# Binding an exposed strand of phosphopantetheine adenylyltransferase

This site on phosphopantetheine adenylyltransferase from Actinomycetota poses a mixed chemical problem. A β-strand offers backbone hydrogen bonds, while the neighboring helices mingle greasy side chains with acids and amides, so a binder must cover nonpolar surface without stranding polar groups. All structures and outcomes here are computed predictions, not assay results.

Target sequence: MAVAFYPGSFDPFHLGHLDVVEQAVSLFGELVIGVMHNPAKPSGMFNPEERAELIRESTVHLGNAVCVATYEGLTVEVAARINASMIVKSARTGADFEIEQQMAHTNNAATGIETVLLFSRPERSFISSTYIRQFANYAGPIKTPMVPAPVLKALIAKQSKGAK

Starting 83-residue minibinder: SRERAREIVYVVLRPVPPEESPAPDGTQLTRVTVRSPNPRLAREQFERLARSAAERGIESDAERNPVPLAPSDGEIRAEVFLN

A model of the two together, with the target as the first chain:
């Protein structure tokens, strides 16, 4: 009955995200991963459906515990629509916590939905989609694994096309 | 496997309804619950959050809203004011 919802842009999905997904499934049994997008600003490395498919491929080991879908609009509206009991977010410490605390007040006031913060493993806490996109744009292969294998394959494919 | 499960710590954020809030200036309270199957990890994570709040000038529950911190199955609860 309880639905855990993990929203994000996931452009691209990375090992920090995967760590959160695995923790959420372990704690709550099931997880809906929402690829959130703004159709007024469609630019990005991967379109929303590409992102969703990469996440599905990266989470096959979790089977039916994970459902991945694309959504537009506000996180709070989507969470209410799918009858989510909690919004899962990741945080490292300090500044991330303060931002998520403010977002939790906004989300809860509108929906009554609690926010659950999960913490990436220390070795994954510095992985960010922004850095991954920057590395992909500067050419050269990504040398340190920051993403699941399906995402790495897709990044390499993008680099090959973009280099020409 | 049992050691890996004990590595999970998470935080539940819940706004305190105004009728339960003792904040006279309209400050919104957030109830912070730190949970882990490993009680030491719950305490450690709570202490990190408390230090971060103090560094930012955010009041903790100890001075305004004492909530019993009775660890049970790795649960530590506190209230943090938003300034």
């Amino acid at each position: 009955m309880a639905v855990a919802f993990y929203p994000g842009s996931f452009d691209p999905f990375h090992l920090g995200h995967l760590d959160v997904v695995e923790q959420a499934v372990s704690l709550f049994g099931e997880l809906v991963i929402g690829v959130m997008h703004n159709p007024a600003k469609p630019s990005g490395m991967f379109n929303p459906e590409e992102r969703a498919e990469l996440i599905r491929e990266s989470t096959v080991h979790l089977g039916n515990a994970v459902c991945v879908a694309t959504y537009e609009g506000l996180t709070v509206e989507v969470a209410a629509r799918i009858n989510a009991s909690m919004i899962v977010k990741s945080a490292r410490t300090g500044a991330d916590f303060e931002i998520e605390q403010q977002m939790a007040h906004t989300n809860n006031a509108a929906t009554g939905i609690e926010t659950v913060l999960l913490f990436s493993r220390p070795e994954r806490s510095f992985i960010s989609s922004t850095y991954i996109r920057q590395f992909a744009n500067y050419a050269g292969p990504i040398k340190t694994p920051m993403v699941p294998a399906p995402v790495l394959k897709a990044l390499i494919a993008k680099q090959s096309k973009g280099a020409k | 496997s049992r050691e890996r499960a004990r590595e999970i710590v998470y935080v539940v954020l819940r706004p305190v309804p105004p009728e339960e809030s003792p904040a006279p200036d309209g400050t919104q309270l957030t109830r912070v619950t730190v949970r882990s199957p490993n009680p030491r990890l719950a305490r450690e994570q709570f202490e990190r959050l408390a230090r971060s709040a103090a560094e930012r000038g955010i009041e903790s529950d100890a001075e305004r809203n004492p909530v019993p911190l009775a660890p049970s199955d790795g649960e530590i609860r506190a209230e943090v004011f938003l300034n």

Each mutant is compared with the template, the best design so far. Substitutions are always in the binder, and the residues they touch belong to the target.

## The N-terminal loop and the binder's strands

In E3P/V11L, the original Glu3 has no steady partner, while Val11 pairs its backbone with the target's Leu117 and touches Phe119. Following these substitutions, the target is predicted to be bound better, and the mutant becomes the template. The pose shifts. Pro3 lies against Glu22 and Gln23, with a backbone hydrogen bond to Ser26, and Leu11 adds packing on Leu117. Either the lost acid or the larger hydrophobe could help.

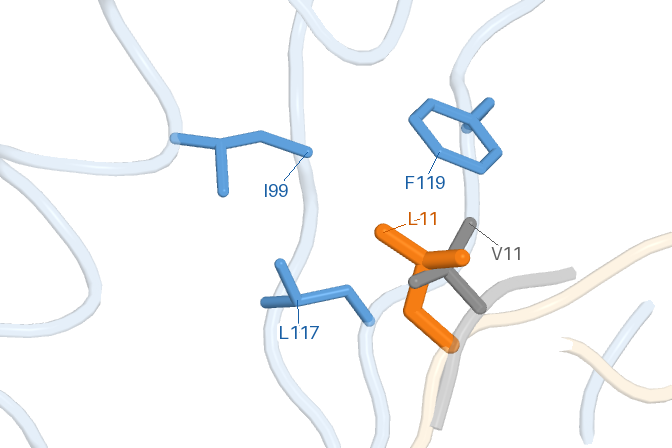
V11L near target Ile99, Leu117 and Phe119, with the old side chain gray, the new one orange and target residues blue. Only one of the repeated predictions is pictured each time, with dashes for its possible hydrogen bonds; the text goes by what most predictions agree on, which may be fewer bonds.

P66D/P68V replaces two third-strand prolines, neither in steady contact with the target. The pair seems favorable to predicted binding and joins the template. The new residues make no steady contact either, but the pose shifts and binder Ala5, Gln28 and Leu69 gain interactions. Proline lacks a backbone NH, so its removal may let the strand settle differently.

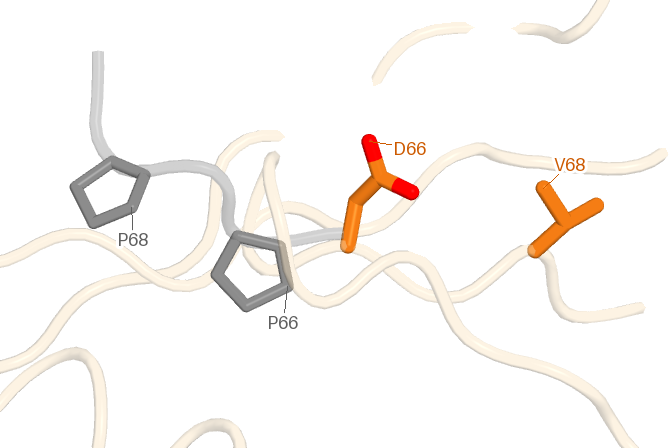
P66D/P68V, with the old binder laid onto the new pose and no target residue close enough to draw.

S1P/R2H alters Ser1, which grazes Glu22, and Arg2, which rests on Glu22 and Leu62. It leaves modelled binding about unchanged and is not kept. Pro1 still grazes Glu22 and His2 retains only Glu22, suggesting that the Leu62 contact matters little.

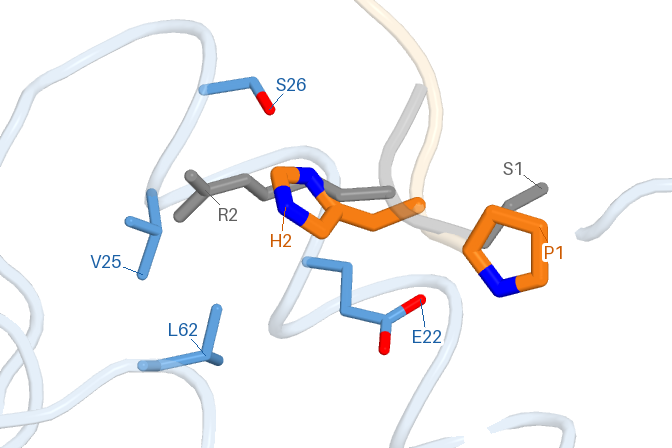
S1P/R2H near target Glu22, Val25, Ser26 and Leu62.

## The ends of the first strand and nearby loops

P15R replaces a proline lying against the target's His105 and Asn108. Scoring suggests essentially unchanged binding, so the template stands. Arg15 keeps both partners, reaches Ala109 and forms a backbone hydrogen bond with Asn108, but binder Thr30 loses its bond to Gln101. These changes may cancel.

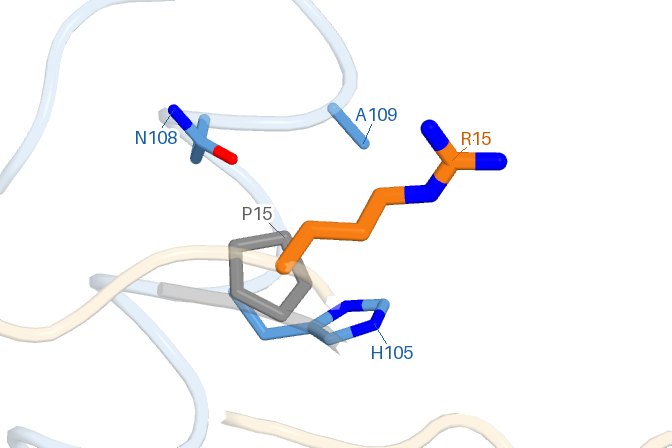
P15R near target His105, Asn108 and Ala109.

I8T/L41R changes Ile8, which sits on Gln23 and Leu27, and Leu41, which has no steady partner. The target is expected to be bound worse, and the mutant is dropped. Thr8 keeps both neighbors and Arg41 finds none, yet binder Pro3 loses its hold on Glu22, Gln23 and Ser26. A smaller, more polar residue at 8 may support the loop poorly, though Arg41 could contribute.

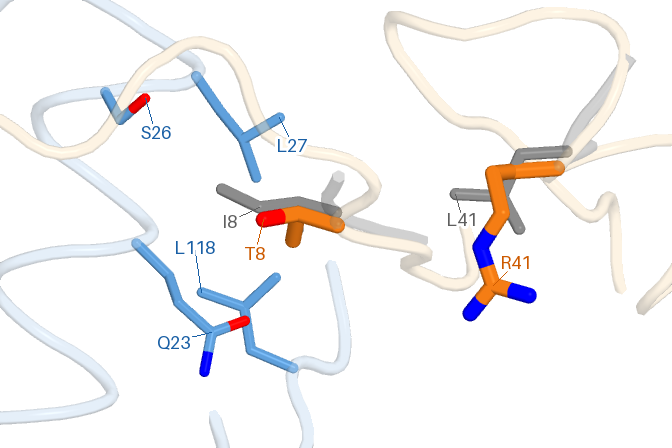
I8T/L41R, with target Gln23, Ser26, Leu27 and Leu118.

S1D replaces the serine that brushes Glu22. It appears inconsequential for predicted binding and is not adopted. Asp1 has no steady contact, as expected if the chain tip contributes little.

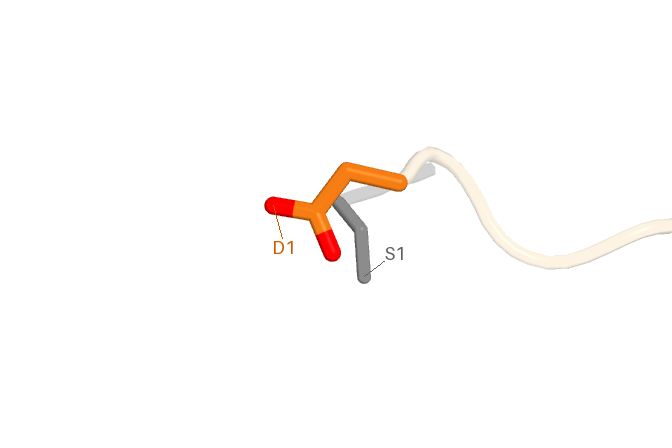
S1D, with no target residue close enough to draw.

R2T/A70E changes Arg2, against Glu22 and Leu62, and Ala70, which skims Gln101. Computed binding stays about level, and the template remains. Thr2 only brushes the target, while Glu70 makes a backbone hydrogen bond with Gln101. Neither change seems important, unless they offset each other.

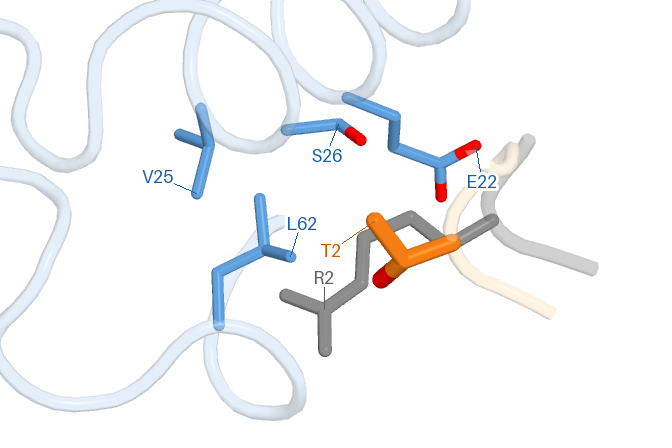
R2T near target Glu22, Val25, Ser26 and Leu62.

I8T/P71S again replaces the isoleucine on Gln23 and Leu27, along with Pro71, which grazes Glu98 and Gln101. Scoring suggests poorer binding, and the mutant is discarded. Ser71 stays peripheral, Thr8 loses Leu27, and binder Pro3 loses Glu22 and Ser26. Both Thr8 mutants loosen the same loop, which implicates threonine, although it is never tested alone.

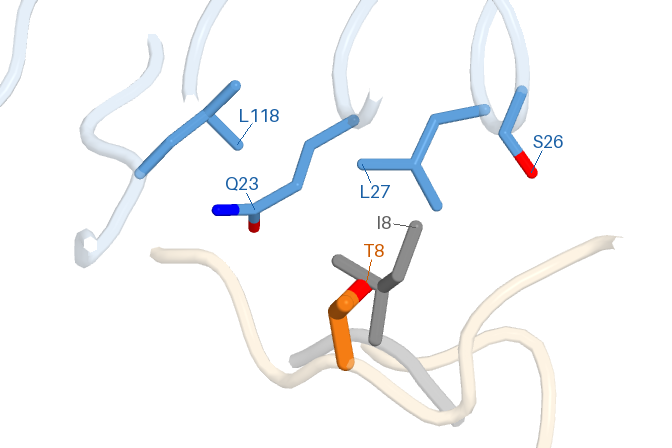
I8T near target Gln23, Ser26, Leu27 and Leu118.

P3E/V68P restores two starting residues, replacing Pro3, on Glu22, Gln23 and Ser26, and Val68, which has no steady partner. The target is predicted to be bound far worse, so the template is retained. Neither restored residue makes steady contact, the pose shifts, and the interactions that binder Ala5, Gln28 and Leu69 gained earlier disappear. Glu3 may be repelled by the target's Glu22, and Pro68 may distort its strand, but their shares cannot be separated.

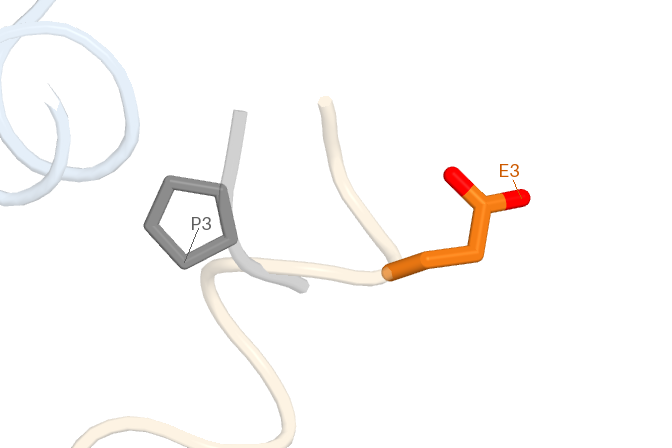
P3E, with the old binder laid onto the new pose and no target residue close enough to draw.

## The nonpolar patches around target Phe97 and Leu27

R77L replaces an arginine in the binder's second helix that leans on Phe97. It seems favorable to modelled binding and enters the template. Leu77 touches the same ring, and binder Ala5 gains Leu27, although Leu69 loses its hydrogen bond to Gln101. Leucine plausibly covers Phe97 without the cost of partly burying a charge.

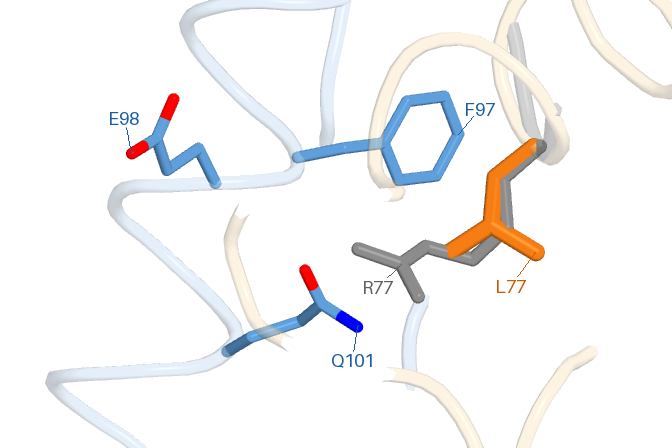
R77L near target Phe97, Glu98 and Gln101.

Y10R/L77R changes Tyr10, which spans Leu27, Phe28, Val116 and Leu118, and Leu77, on Phe97. It greatly weakens predicted binding and is rejected. Arg10 keeps only Val116, and Arg77 has no steady contact. Reversing R77L probably explains part of the loss, but its size suggests that exchanging an aromatic ring for a charge on this greasy patch is also costly.

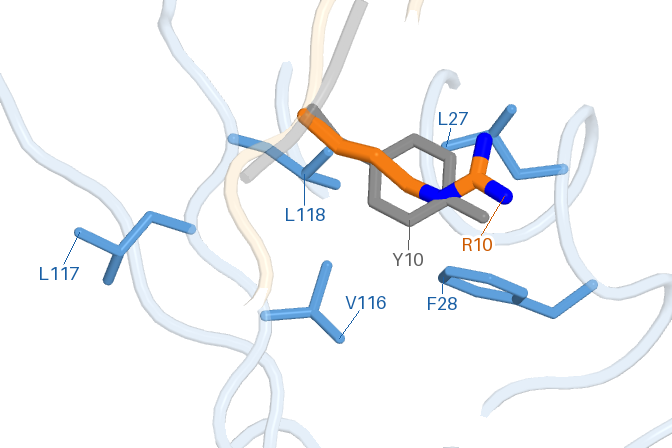
Y10R near target Leu27, Phe28, Val116, Leu117 and Leu118.

I8Y/L29F replaces Ile8, on Gln23 and Leu27, and Leu29, whose backbone hydrogen-bonds with His105. Scoring suggests similar binding, and the mutant is set aside. Tyr8 keeps both partners and adds Ser26, while Phe29 only grazes His105. Binder Pro3 loses contacts, but Thr30, Val32 and Leu69 reach Phe97, perhaps compensating. Position 8 apparently has room for a ring.

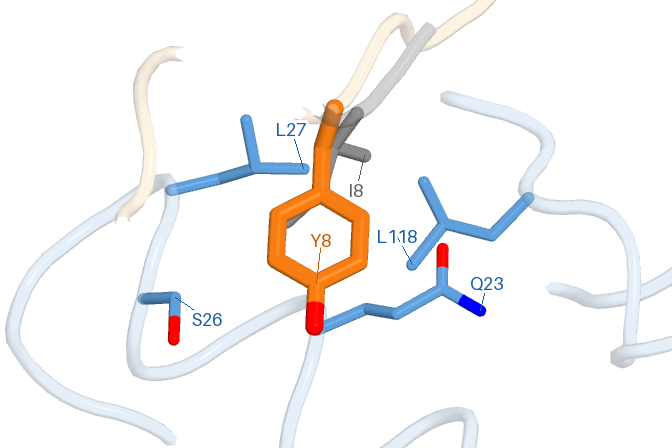
I8Y near target Gln23, Ser26, Leu27 and Leu118.

R2V/L77A shortens Arg2, now against Glu22, Ser26 and Leu62, and Leu77, on Phe97. The target is expected to be bound about as well as by the template, which stays. Val2 keeps only Glu22, Ala77 still touches Phe97, and binder Leu11 also reaches that ring. Shedding arginine at 77 may therefore matter more than leucine's bulk.

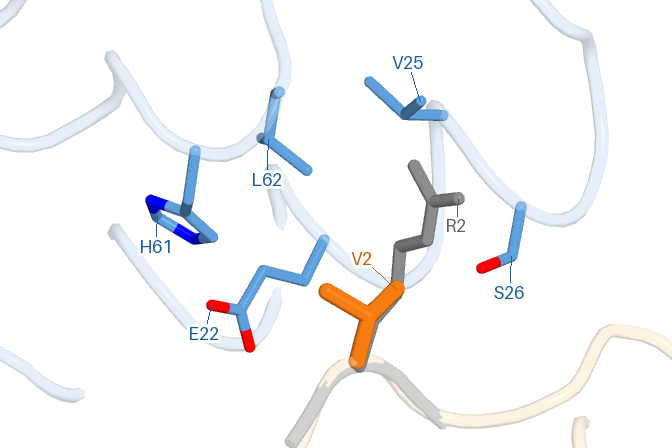
R2V near target Glu22, Val25, Ser26, His61 and Leu62.

## Around target Phe119 and the paired strand

R2H/F81W changes the same Arg2, along with Phe81, which rests on the target's Phe119. The pair appears inconsequential for computed binding and is not carried forward. His2 retains only Leu62, and Trp81 stays on Phe119, so either aromatic residue seems to serve at 81.

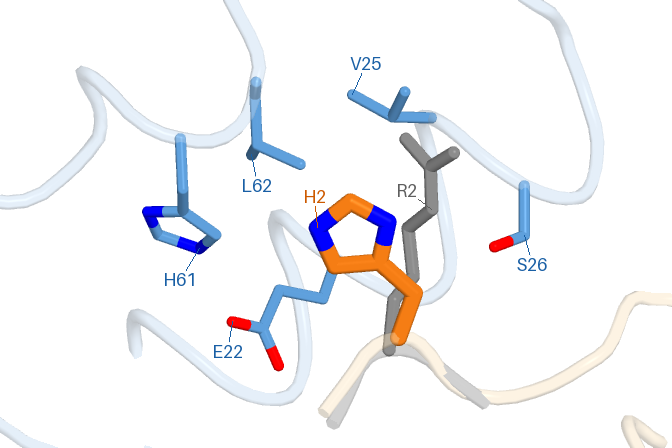
R2H near target Glu22, Val25, Ser26, His61 and Leu62.

P3R/G74T replaces Pro3, on Glu22, Gln23 and Ser26, and Gly74, which skims Gly94, Phe97 and Gln101. It leaves predicted binding roughly unchanged, and the template holds. Thr74 touches only lightly. Arg3 keeps the Ser26 bond, forms a salt bridge with Asp19 and hydrogen-bonds to Gln23 and the Phe119 backbone, but also approaches the target's Arg121. Repulsion and desolvation may offset the added bonds.

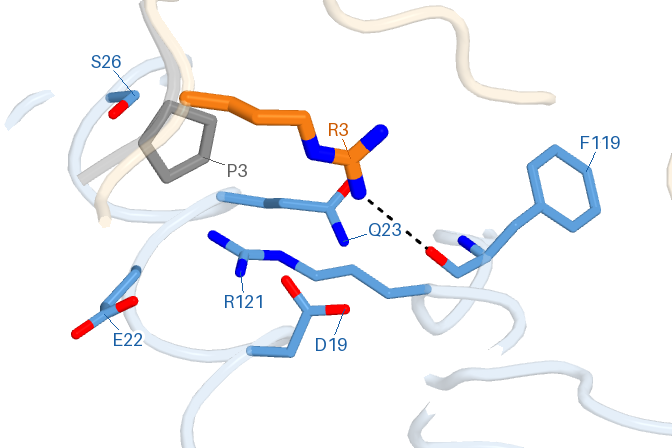
P3R near target Asp19, Glu22, Gln23, Ser26, Phe119 and Arg121.

L13K/L77F changes Leu13, which pairs with the Thr115 backbone and nestles among Gln101, Ala104, Thr115 and Leu117, and Leu77, on Phe97. Scoring suggests far poorer binding, and the mutant is dropped. Lys13 keeps the pairing and adds a backbone hydrogen bond with Asn108, but loses packing on Ala104 and Thr115. Binder Arg2 and Pro3 also lose contacts. Since Phe77 still meets Phe97, a charge in this largely nonpolar pocket is the likelier cause, though it is not isolated.

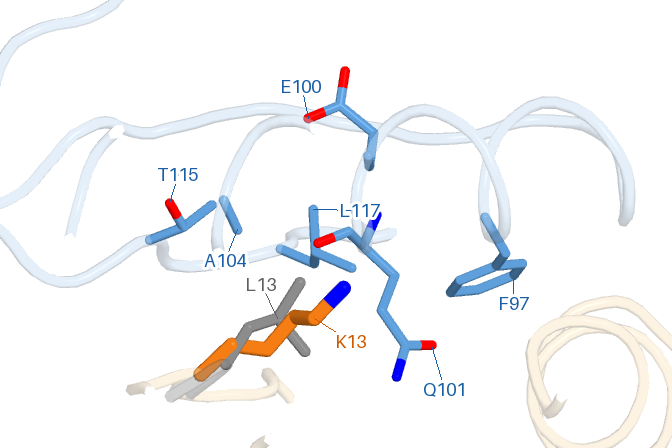
L13K near target Phe97, Glu100, Gln101, Ala104, Thr115 and Leu117.

## The whole interface

The best design overall carries E3P/V11L/P66D/P68V/R77L. It is predicted to bind far better than the starting design, with a confidently modelled interface.

Final sequence: SRPRAREIVYLVLRPVPPEESPAPDGTQLTRVTVRSPNPRLAREQFERLARSAAERGIESDAERNDVVLAPSDGEILAEVFLN

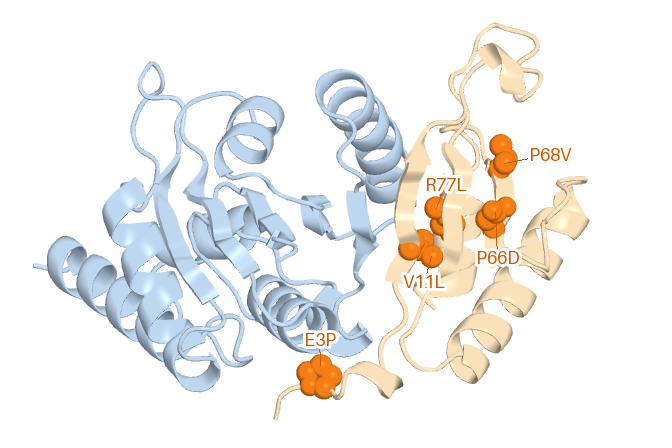
The final complex, with the target pale blue, the binder pale orange and side chains that differ from the start as orange spheres.

The predictions favor a binder strand whose residues 11 and 13 pair with the target's Leu117 and Thr115. Leucines suit both positions, alongside an aromatic residue at 10 covering the patch around target Leu27 and Leu118. Binder position 8 accepts isoleucine or tyrosine, 77 suits leucine or alanine against Phe97, and 81 takes phenylalanine or tryptophan against Phe119. Proline or arginine at 3 holds the loop beside target Ser26, while binder positions 1, 2 and 15 tolerate the changes tried.

The models argue against positive charges at 10, 13 and 77, threonine at 8, and glutamate at 3 combined with proline at 68, although most of this evidence comes from paired substitutions. Overall, they favor nonpolar cover around the paired strand over extra polar contacts at its rim.